The starting design is a 65-residue minibinder with three helices, modelled against a putative 4-hydroxy-4-methyl-2-oxoglutarate aldolase from Actinomycetota.

Target sequence: MDRLGVLDSRIQAVWPGARVAGPALTIWTRAGDNLLIHQALTVVRPGDVIVVNGEGDESRALIGELIGGRAKARGCAGFVIDGAIRDAEGLGELGMPVFARAVTPAGPYKNGPGRMHETIAVGGVAVAPGDILIGDADGVVMVPQARAAEIADAAEAVLRKEDGMRAEIERGA

Starting design: SEEENEEKVERFRKAMEEAFKSSGKEDNFLKVFKILALAFKEAGDNDELRKRLAELSQEIFEKSR

Structure prediction before any mutation:
């Protein structure tokens, strides 16, 4: 049976009313560096949540309003960052959901190293590419995609039941 | 096509709505969001479908409050 992964409570919405739900595009980056986040903007797809293991560093913001705007333009659903961000008010004005460990004005390095598309730890939870991140005012949870086969079968059964009822109606039953 | 994408969105919506009816609140959340995970996996590189699924996810999230 699958279990929810609840991220560390310090990872919270950076602006009031931020809510996110979507599949993870996973990034690990060294503390205070955002090179791989810039690279993720070239491959992010509509609905993706950019999920970053920034090593929990609170001393340098990994994103701000500029990156948030670029992500929005590409249909990014939001960010979940085990690290720091800046421009919280500007991100809210954009409507870009961001969940982070800290807010700080200091800017990042852009040198790497980092990795993308691997399983990472974020807020003490292992997040694999495609796992669903769900965030609101109470924090962030992860729903693992790896057990989707069980849910796929159940969803297909529900859909098939409705198709069967439609066929019976068409036959005058 | 756009019609095929909308048919898929409606099938997923119906499945999620049915999942909301079936059990306790935590179990309903788990089922609903696992169906969403499946939907994004099936959409793959179909960016038009992914945009519609992102809209659906926000709609479902609002209803789950």
């Amino acid at each position: 049976m699958d279990r929810l992964g609840v991220l560390d409570s310090r990872i919270q919405a950076v602006w009031p009313g931020a809510r996110v739900a979507g599949p993870a595009l996973t990034i690990w980056t060294r503390a205070g560096d955002n090179l791989l986040i810039h690279q993720a903007l070239t491959v992010v797809r509509p609905g993706d949540v950019i999920v970053v293991n920034g090593e929990g560093d609170e001393s340098r913001a990994l994103i701000g309003e500029l990156i948030g705007g670029r992500a929005k333009a590409r249909g990014c659903a939001g960010f979940v960052i085990d690290g720091a961000i800046r421009d919280a008010e500007g991100l809210g004005e954009l409507g870009m959901p961001v969940f982070a460990r800290a807010v700080t004005p200091a800017g990042p390095y852009k040198n790497g190293p980092g990795r993308m598309h691997e399983t990472i730890a974020v807020g003490g939870v292992a997040v694999a590419p495609g796992d669903i991140l769900i965030g609101d005012a109470d924090g962030v949870v992860m729903v693992p995609q790896a057990r989707a086969a069980e849910i796929a079968d159940a969803a297909e059964a529900v859909l098939r039941k409705e198709d069967g009822m439609r066929a019976e109606i068409e036959r005058g039953a | 096509s756009e019609e095929e994408n909308e048919e898929k969105v409606e099938r997923f919506r119906k499945a999620m709505e049915e999942a909301f009816k079936s059990s306790g609140k935590e179990d309903n959340f788990l089922k609903v969001f696992k169906i969403l995970a499946l939907a994004f996996k099936e959409a793959g590189d179909n960016d038009e479908l992914r945009k519609r699924l992102a809209e659906l996810s926000q709609e479902i999230f609002e209803k789950s409050r």

The binder's first helix rests on the target's Val158, Leu159 and Glu162. Its second covers a hydrophobic surface that includes target Ile132, Ile134 and Ile151, while the following loop and third helix meet the target's Arg45 to Asp48 loop and Arg19.

All structures and effects here come from computation, not experiment. Each step changes binder residues in the baseline, the best design so far.

Problem: Binder Arg50 lies against target Arg45 and Pro46, hydrogen-bonds to the Pro46 backbone and forms a salt bridge with Asp48. What does R50N do?

Solution: The design scores far below the baseline, and no reliable binding position is predicted. Asparagine is short and neutral, so it probably cannot replace arginine's combination of reach and charge.

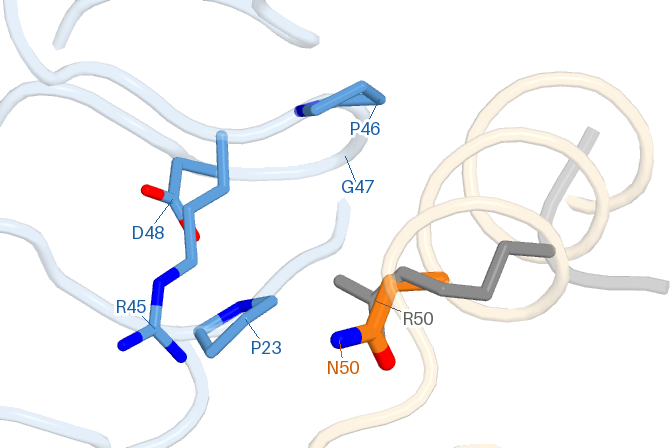
R50N beside target Arg45, Pro46 and Asp48, with the old side chain in gray, the new one in orange and target residues in blue. These views use one predicted model apiece and draw its polar contacts as dashes; the description keeps to bonds found in a majority of the models.

Problem: Gly44, in a binder loop, only grazes target Arg45. How does G44H fare?

Solution: The modelled interaction gets weaker. His44 makes a backbone hydrogen bond to target Arg45, but binder Asp45 loses its packing there, and the first helix loses packing on target Leu159 and Glu162. Glycine's flexibility may help the helices settle properly.

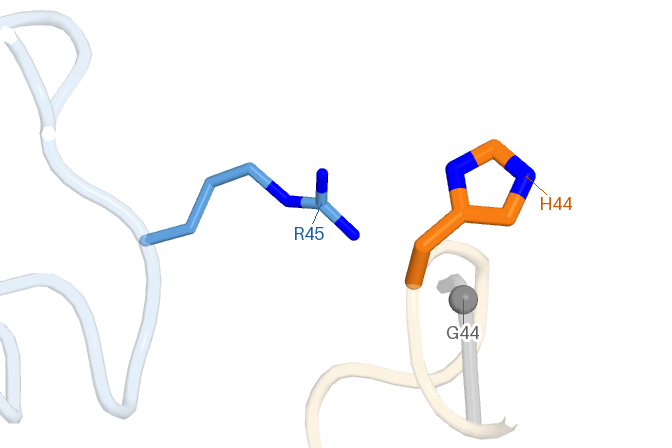
G44H next to target Arg45.

Problem: Lys41, on the binder's second helix, makes only glancing contact with target Gln145. What follows from K41S?

Solution: This variant scores far below the baseline and cannot be placed on the target with confidence. So light a contact does not explain the loss, though serine's low helix propensity may contribute.

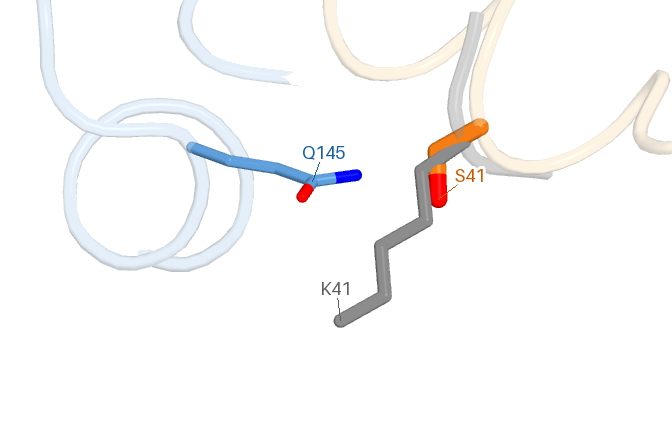
K41S near target Gln145.

Problem: Ala15, on the binder's first helix, sits against target Leu159. What is the effect of A15E?

Solution: The design scores level with the baseline, and the change is not kept. Glu15 finds no lasting partner and binder Lys14 loses its packing on target Glu162, while binder Leu30 gains contact with target Val143. These differences may cancel.

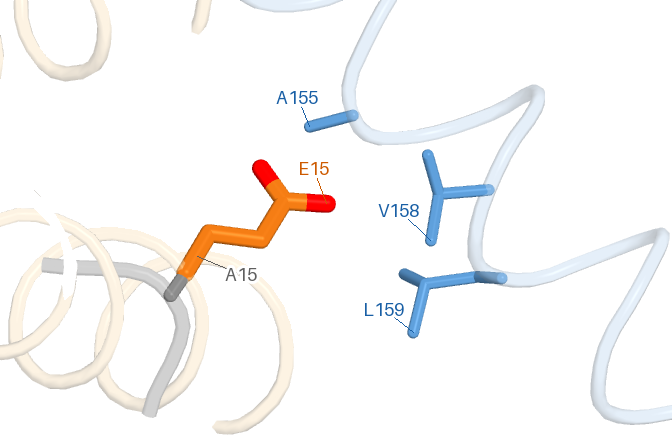
A15E with target Ala155, Val158 and Leu159.

Problem: On the binder's second helix, Leu30 brushes target Asp2, Leu4 and Val143, Phe33 rests on target Ile134, and Phe40 covers target Pro23 and Gly47. How does L30F/F33Y/F40M compare?

Solution: The modelled interaction gets much weaker, leaving no dependable arrangement of the complex. Extra bulk, a hydroxyl in a hydrophobic site or the loss of a flat ring could each be responsible, and this step cannot separate them.

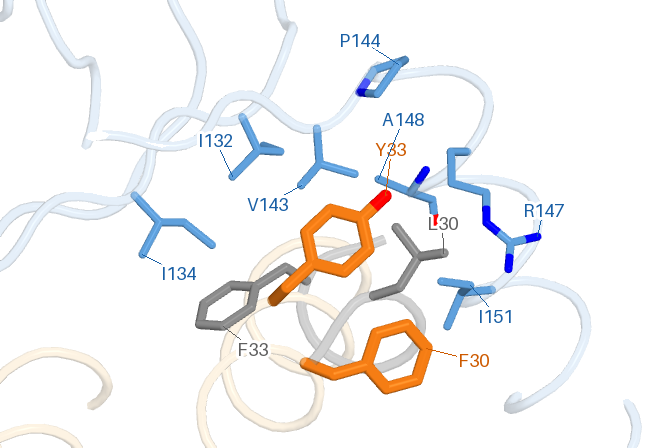
L30F and F33Y near target Ile132, Ile134, Val143 and Ile151.

Problem: Binder Ala37 touches target Ile132. Binder Asp45 and Asp47 both form salt bridges with target Arg45, and Asp47 also meets target Pro46. What happens with A37Y/D45W/D47M?

Solution: It scores far below the baseline, with no trustworthy placement. Removing both acidic partners of target Arg45 is a plausible cause, as is crowding by the tyrosine, but neither is tested alone.

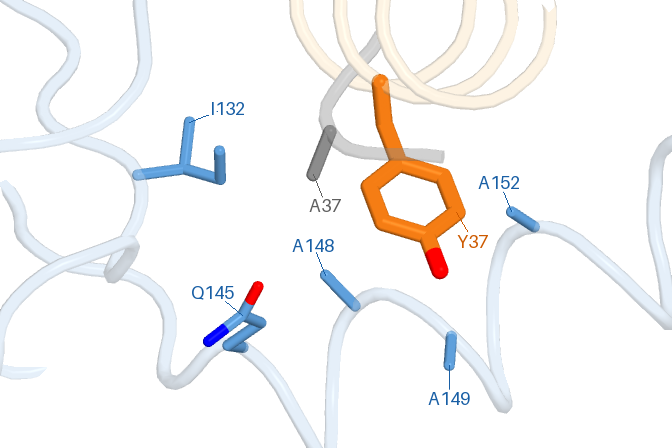
A37Y among target Ile132, Gln145, Ala148 and Ala152.

Problem: Val32, on the binder's second helix, has no consistent contact with the target. Does V32L matter?

Solution: The modelled interaction gets stronger, and this becomes the baseline. Leu32 reaches target Ile134 and the binder shifts. Its Lys25 now pairs with target Asp138 and its Phe33 gains target Leu4 and Val141, while its Ala37 and Leu38 leave target Ile132 and Ala152. The longer side chain seems to favor a better seat on the hydrophobic strands.

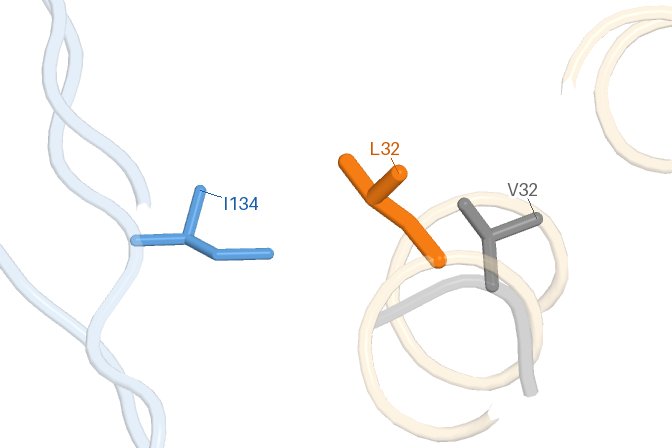
V32L beside target Ile134.

Problem: In the shifted binder, Ala15 only skims target Leu159. What does A15F bring?

Solution: The result scores far below the baseline. Phe15 lies against target Leu159 and Glu162, and binder Leu36 gains target Ile134, so the contacts do not account for the drop. A rigid ring may be hard to accommodate between the two helices.

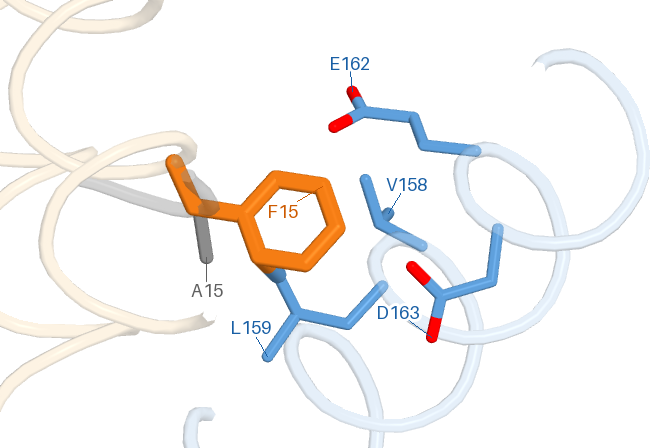
A15F with target Val158, Leu159, Glu162 and Asp163.

Problem: Lys51, on the binder's third helix, leans on target Pro46. How does K51R score?

Solution: About the same, so the baseline stands. Arg51 keeps the proline contact, and binder Glu26 picks up target Met1. Either long, positive side chain apparently serves here.

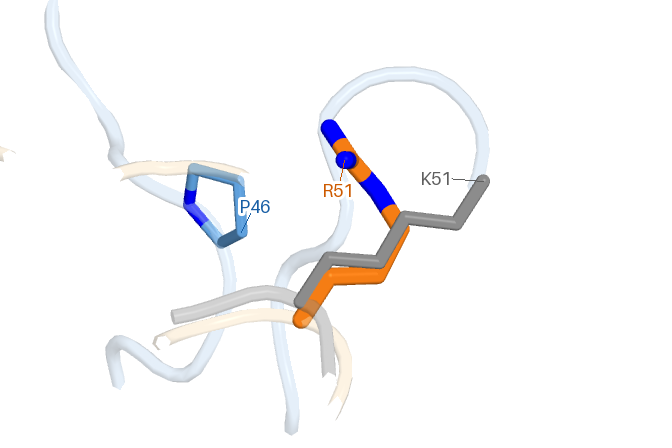
K51R next to target Pro46.

Problem: Binder Phe29 contacts target Ile134 and Val141. Binder Phe33 touches both of these along with Leu4, Ile132, Met142 and Val143, and binder Lys51 still meets target Pro46. What comes of F29L/F33L/K51R?

Solution: The combination scores above the baseline, and all three changes are carried forward. Leu29 holds target Ile134, Leu33 fits against target Ile132, Leu133, Ile134, Met142 and Val143, and Arg51 stays on the proline. Binder Leu36 gains target Ile134, and binder Lys34 trades target Ala155 for a salt bridge with Asp2. Since K51R alone made little difference, the leucines probably matter most, perhaps by letting the helix sit closer.

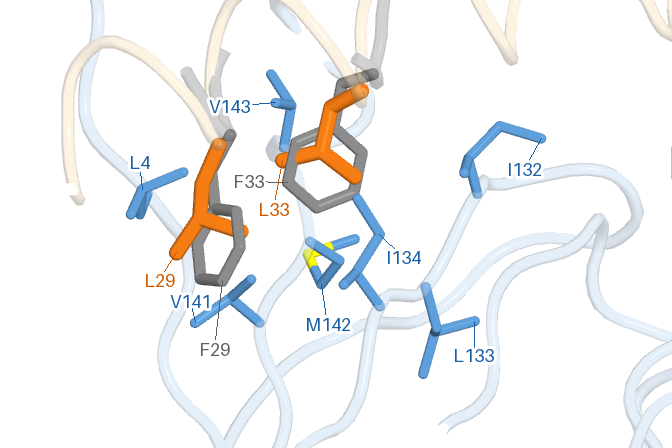
F29L and F33L with target Leu4, Ile132, Ile134, Val141 and Val143.

Problem: Binder Leu29 now rests on target Ile134. What happens when L29F restores the ring?

Solution: The modelled interaction gets weaker, so leucine stays. Phe29 touches target Ile134 and Asp136, but binder Leu36 comes off Ile134, and binder Ser64 and Arg65 lose hydrogen bonds to target Arg19 and Gly17. This suggests that the smaller residue at position 29 contributed to the previous gain.

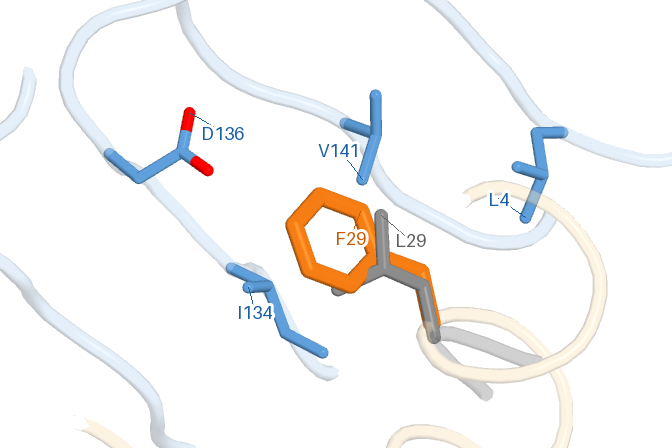
L29F near target Leu4, Ile134, Asp136 and Val141.

Problem: Ser64, at the end of the binder's third helix, hydrogen-bonds to target Arg19. Where does S64N land?

Solution: It scores above the baseline and replaces it. Asn64 has no stable target contact, and binder Arg65 loses its hydrogen bond to the backbone of target Gly17. The contacts leave this improvement unexplained.

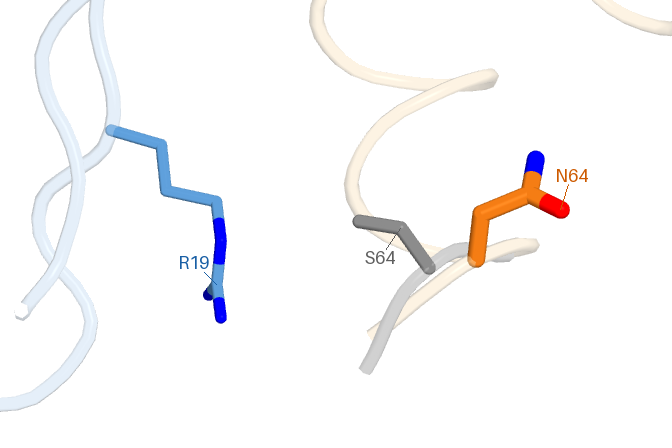
S64N beside target Arg19.

Problem: Binder Arg11 forms a salt bridge with target Asp163, binder Ala15 lightly touches target Leu159 and Glu162, and binder Asp27 has no regular partner. What does R11Y/A15I/D27E do?

Solution: Together the changes weaken the modelled interaction. Tyr11 and Ile15 both meet target Leu159, and Ile15 also meets Glu162. Binder Leu30 gains target Asp2, while binder Phe40 loses target Ile132. The missing salt bridge or added bulk on the first helix may outweigh the new packing.

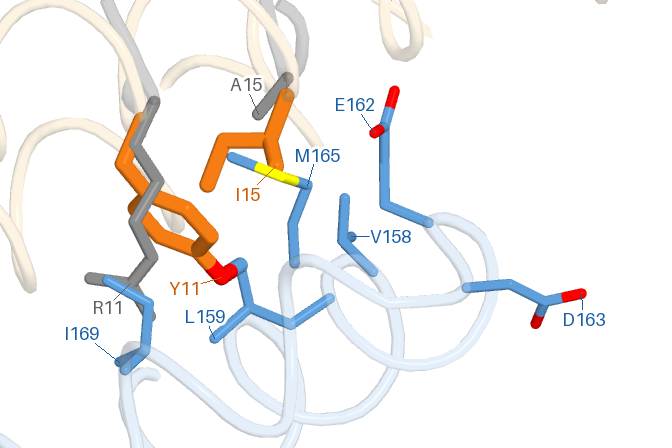
R11Y and A15I facing target Leu159, Glu162 and Asp163.

Problem: Asp27, on the binder's second helix, makes no persistent target contact. What about D27E alone?

Solution: The modelled interaction is essentially unchanged, and the baseline stays. Glu27 also lacks a partner, and the same gain at binder Leu30 and loss at Phe40 appear. The previous drop therefore probably comes from R11Y, A15I or both.

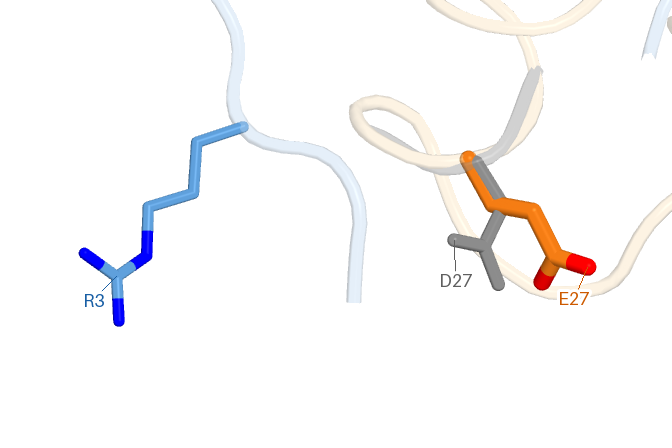
D27E near target Arg3.

Problem: Leu56, on the binder's third helix, does not steadily touch the target. What is the result of L56A?

Solution: The modelled interaction gets stronger, and the change joins the baseline. Ala56 makes no steady contact either. Binder Leu29 gains target Val141, while binder Leu32, Phe40 and Phe61 lose target Ile134, Ile132 and Val20, respectively. The benefit is presumably indirect, perhaps through how the binder's helices fit together.

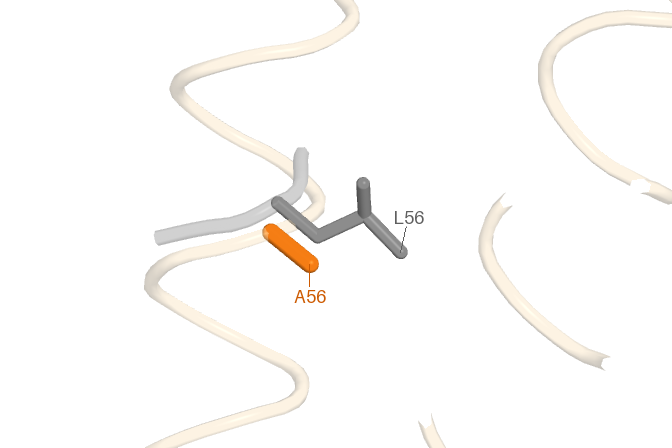
L56A, with no target residue close enough to be drawn.

Problem: Binder Leu29 now touches target Leu4, Ile134 and Val141. How does L29F behave in this setting?

Solution: It scores far below the baseline. Phe29 keeps target Ile134 and Val141 but exchanges Leu4 for Asp136, and added packing by binder Leu32, Leu33 and Leu38 does not compensate. Both reversions put the ring against this aspartate, which may be a poor neighbor for a large nonpolar group.

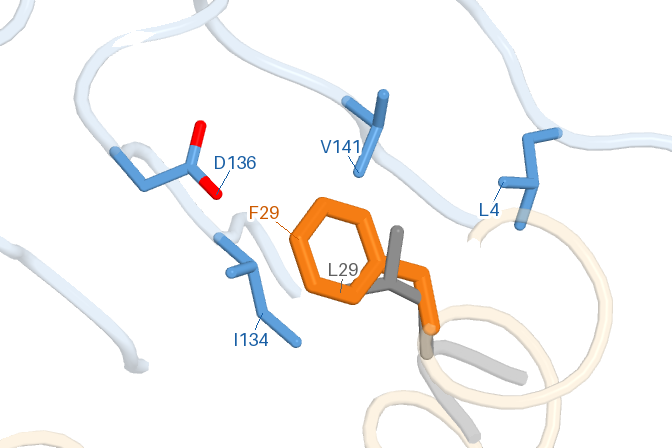
L29F among target Leu4, Ile134, Asp136 and Val141.

Problem: Ala54, on the binder's third helix, just reaches target Gly47. What does A54L change?

Solution: The design scores on a par with the baseline and is not adopted. Leu54 contacts target Gly47 and Ala77, while binder Arg50 loses its packing on target Arg45. There seems to be room for leucine but no net benefit.

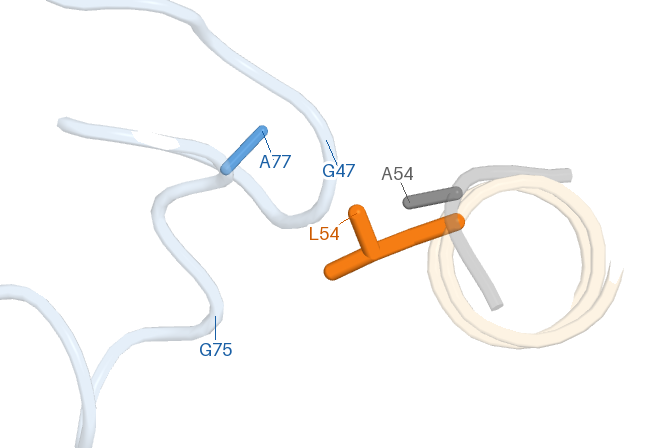
A54L with target Gly47, Gly75 and Ala77.

Problem: Binder Leu33 nestles among target Ile132, Leu133, Ile134, Met142 and Val143. How does L33I compare?

Solution: The modelled interaction holds steady, and leucine is retained. Ile33 keeps all these contacts except target Leu133, suggesting that the site accepts either aliphatic shape.

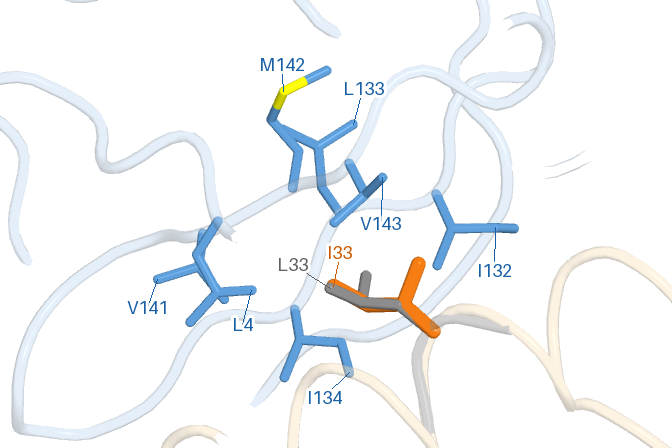
L33I against target Ile132, Leu133, Ile134, Met142 and Val143.

The best design overall carries F29L/V32L/F33L/K51R/L56A/S64N. It scores far above the starting design, and its interface is predicted with confidence.

Final design: SEEENEEKVERFRKAMEEAFKSSGKEDNLLKLLKILALAFKEAGDNDELRRRLAEASQEIFEKNR

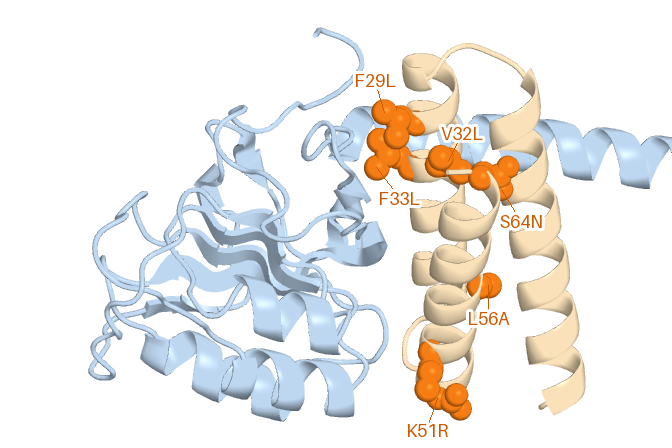
The final complex, with the target in pale blue, the binder in pale orange and side chains that differ from the start as orange spheres.

The predictions favor a binder whose second helix lays medium-sized aliphatic side chains across the target's Ile132, Ile134, Val141 and Val143. On the binder, that means leucine at 29, leucine or isoleucine at 33, and Leu36 alongside. Leucine at 32 also helps when introduced, although its direct contact does not last. Binder Phe40 extends the hydrophobic surface to target Pro23 and Gly47, and binder Phe61 to target Ala21 and Ile134.

Around this core, the models favor complementary charges: binder Asp45 and Asp47 with target Arg45, binder Arg50 with target Asp48 and the Pro46 backbone, and binder Lys25 with target Asp136 and Asp138. Binder position 51 accepts lysine or arginine, while Ala56 and Asn64 are preferred for reasons the contacts do not reveal.

The predictions argue against phenylalanine at binder positions 15 and 29, asparagine in place of Arg50, serine in place of Lys41 and histidine in place of Gly44. On this target, a larger side chain that touches more residues often fails to strengthen the modelled interaction.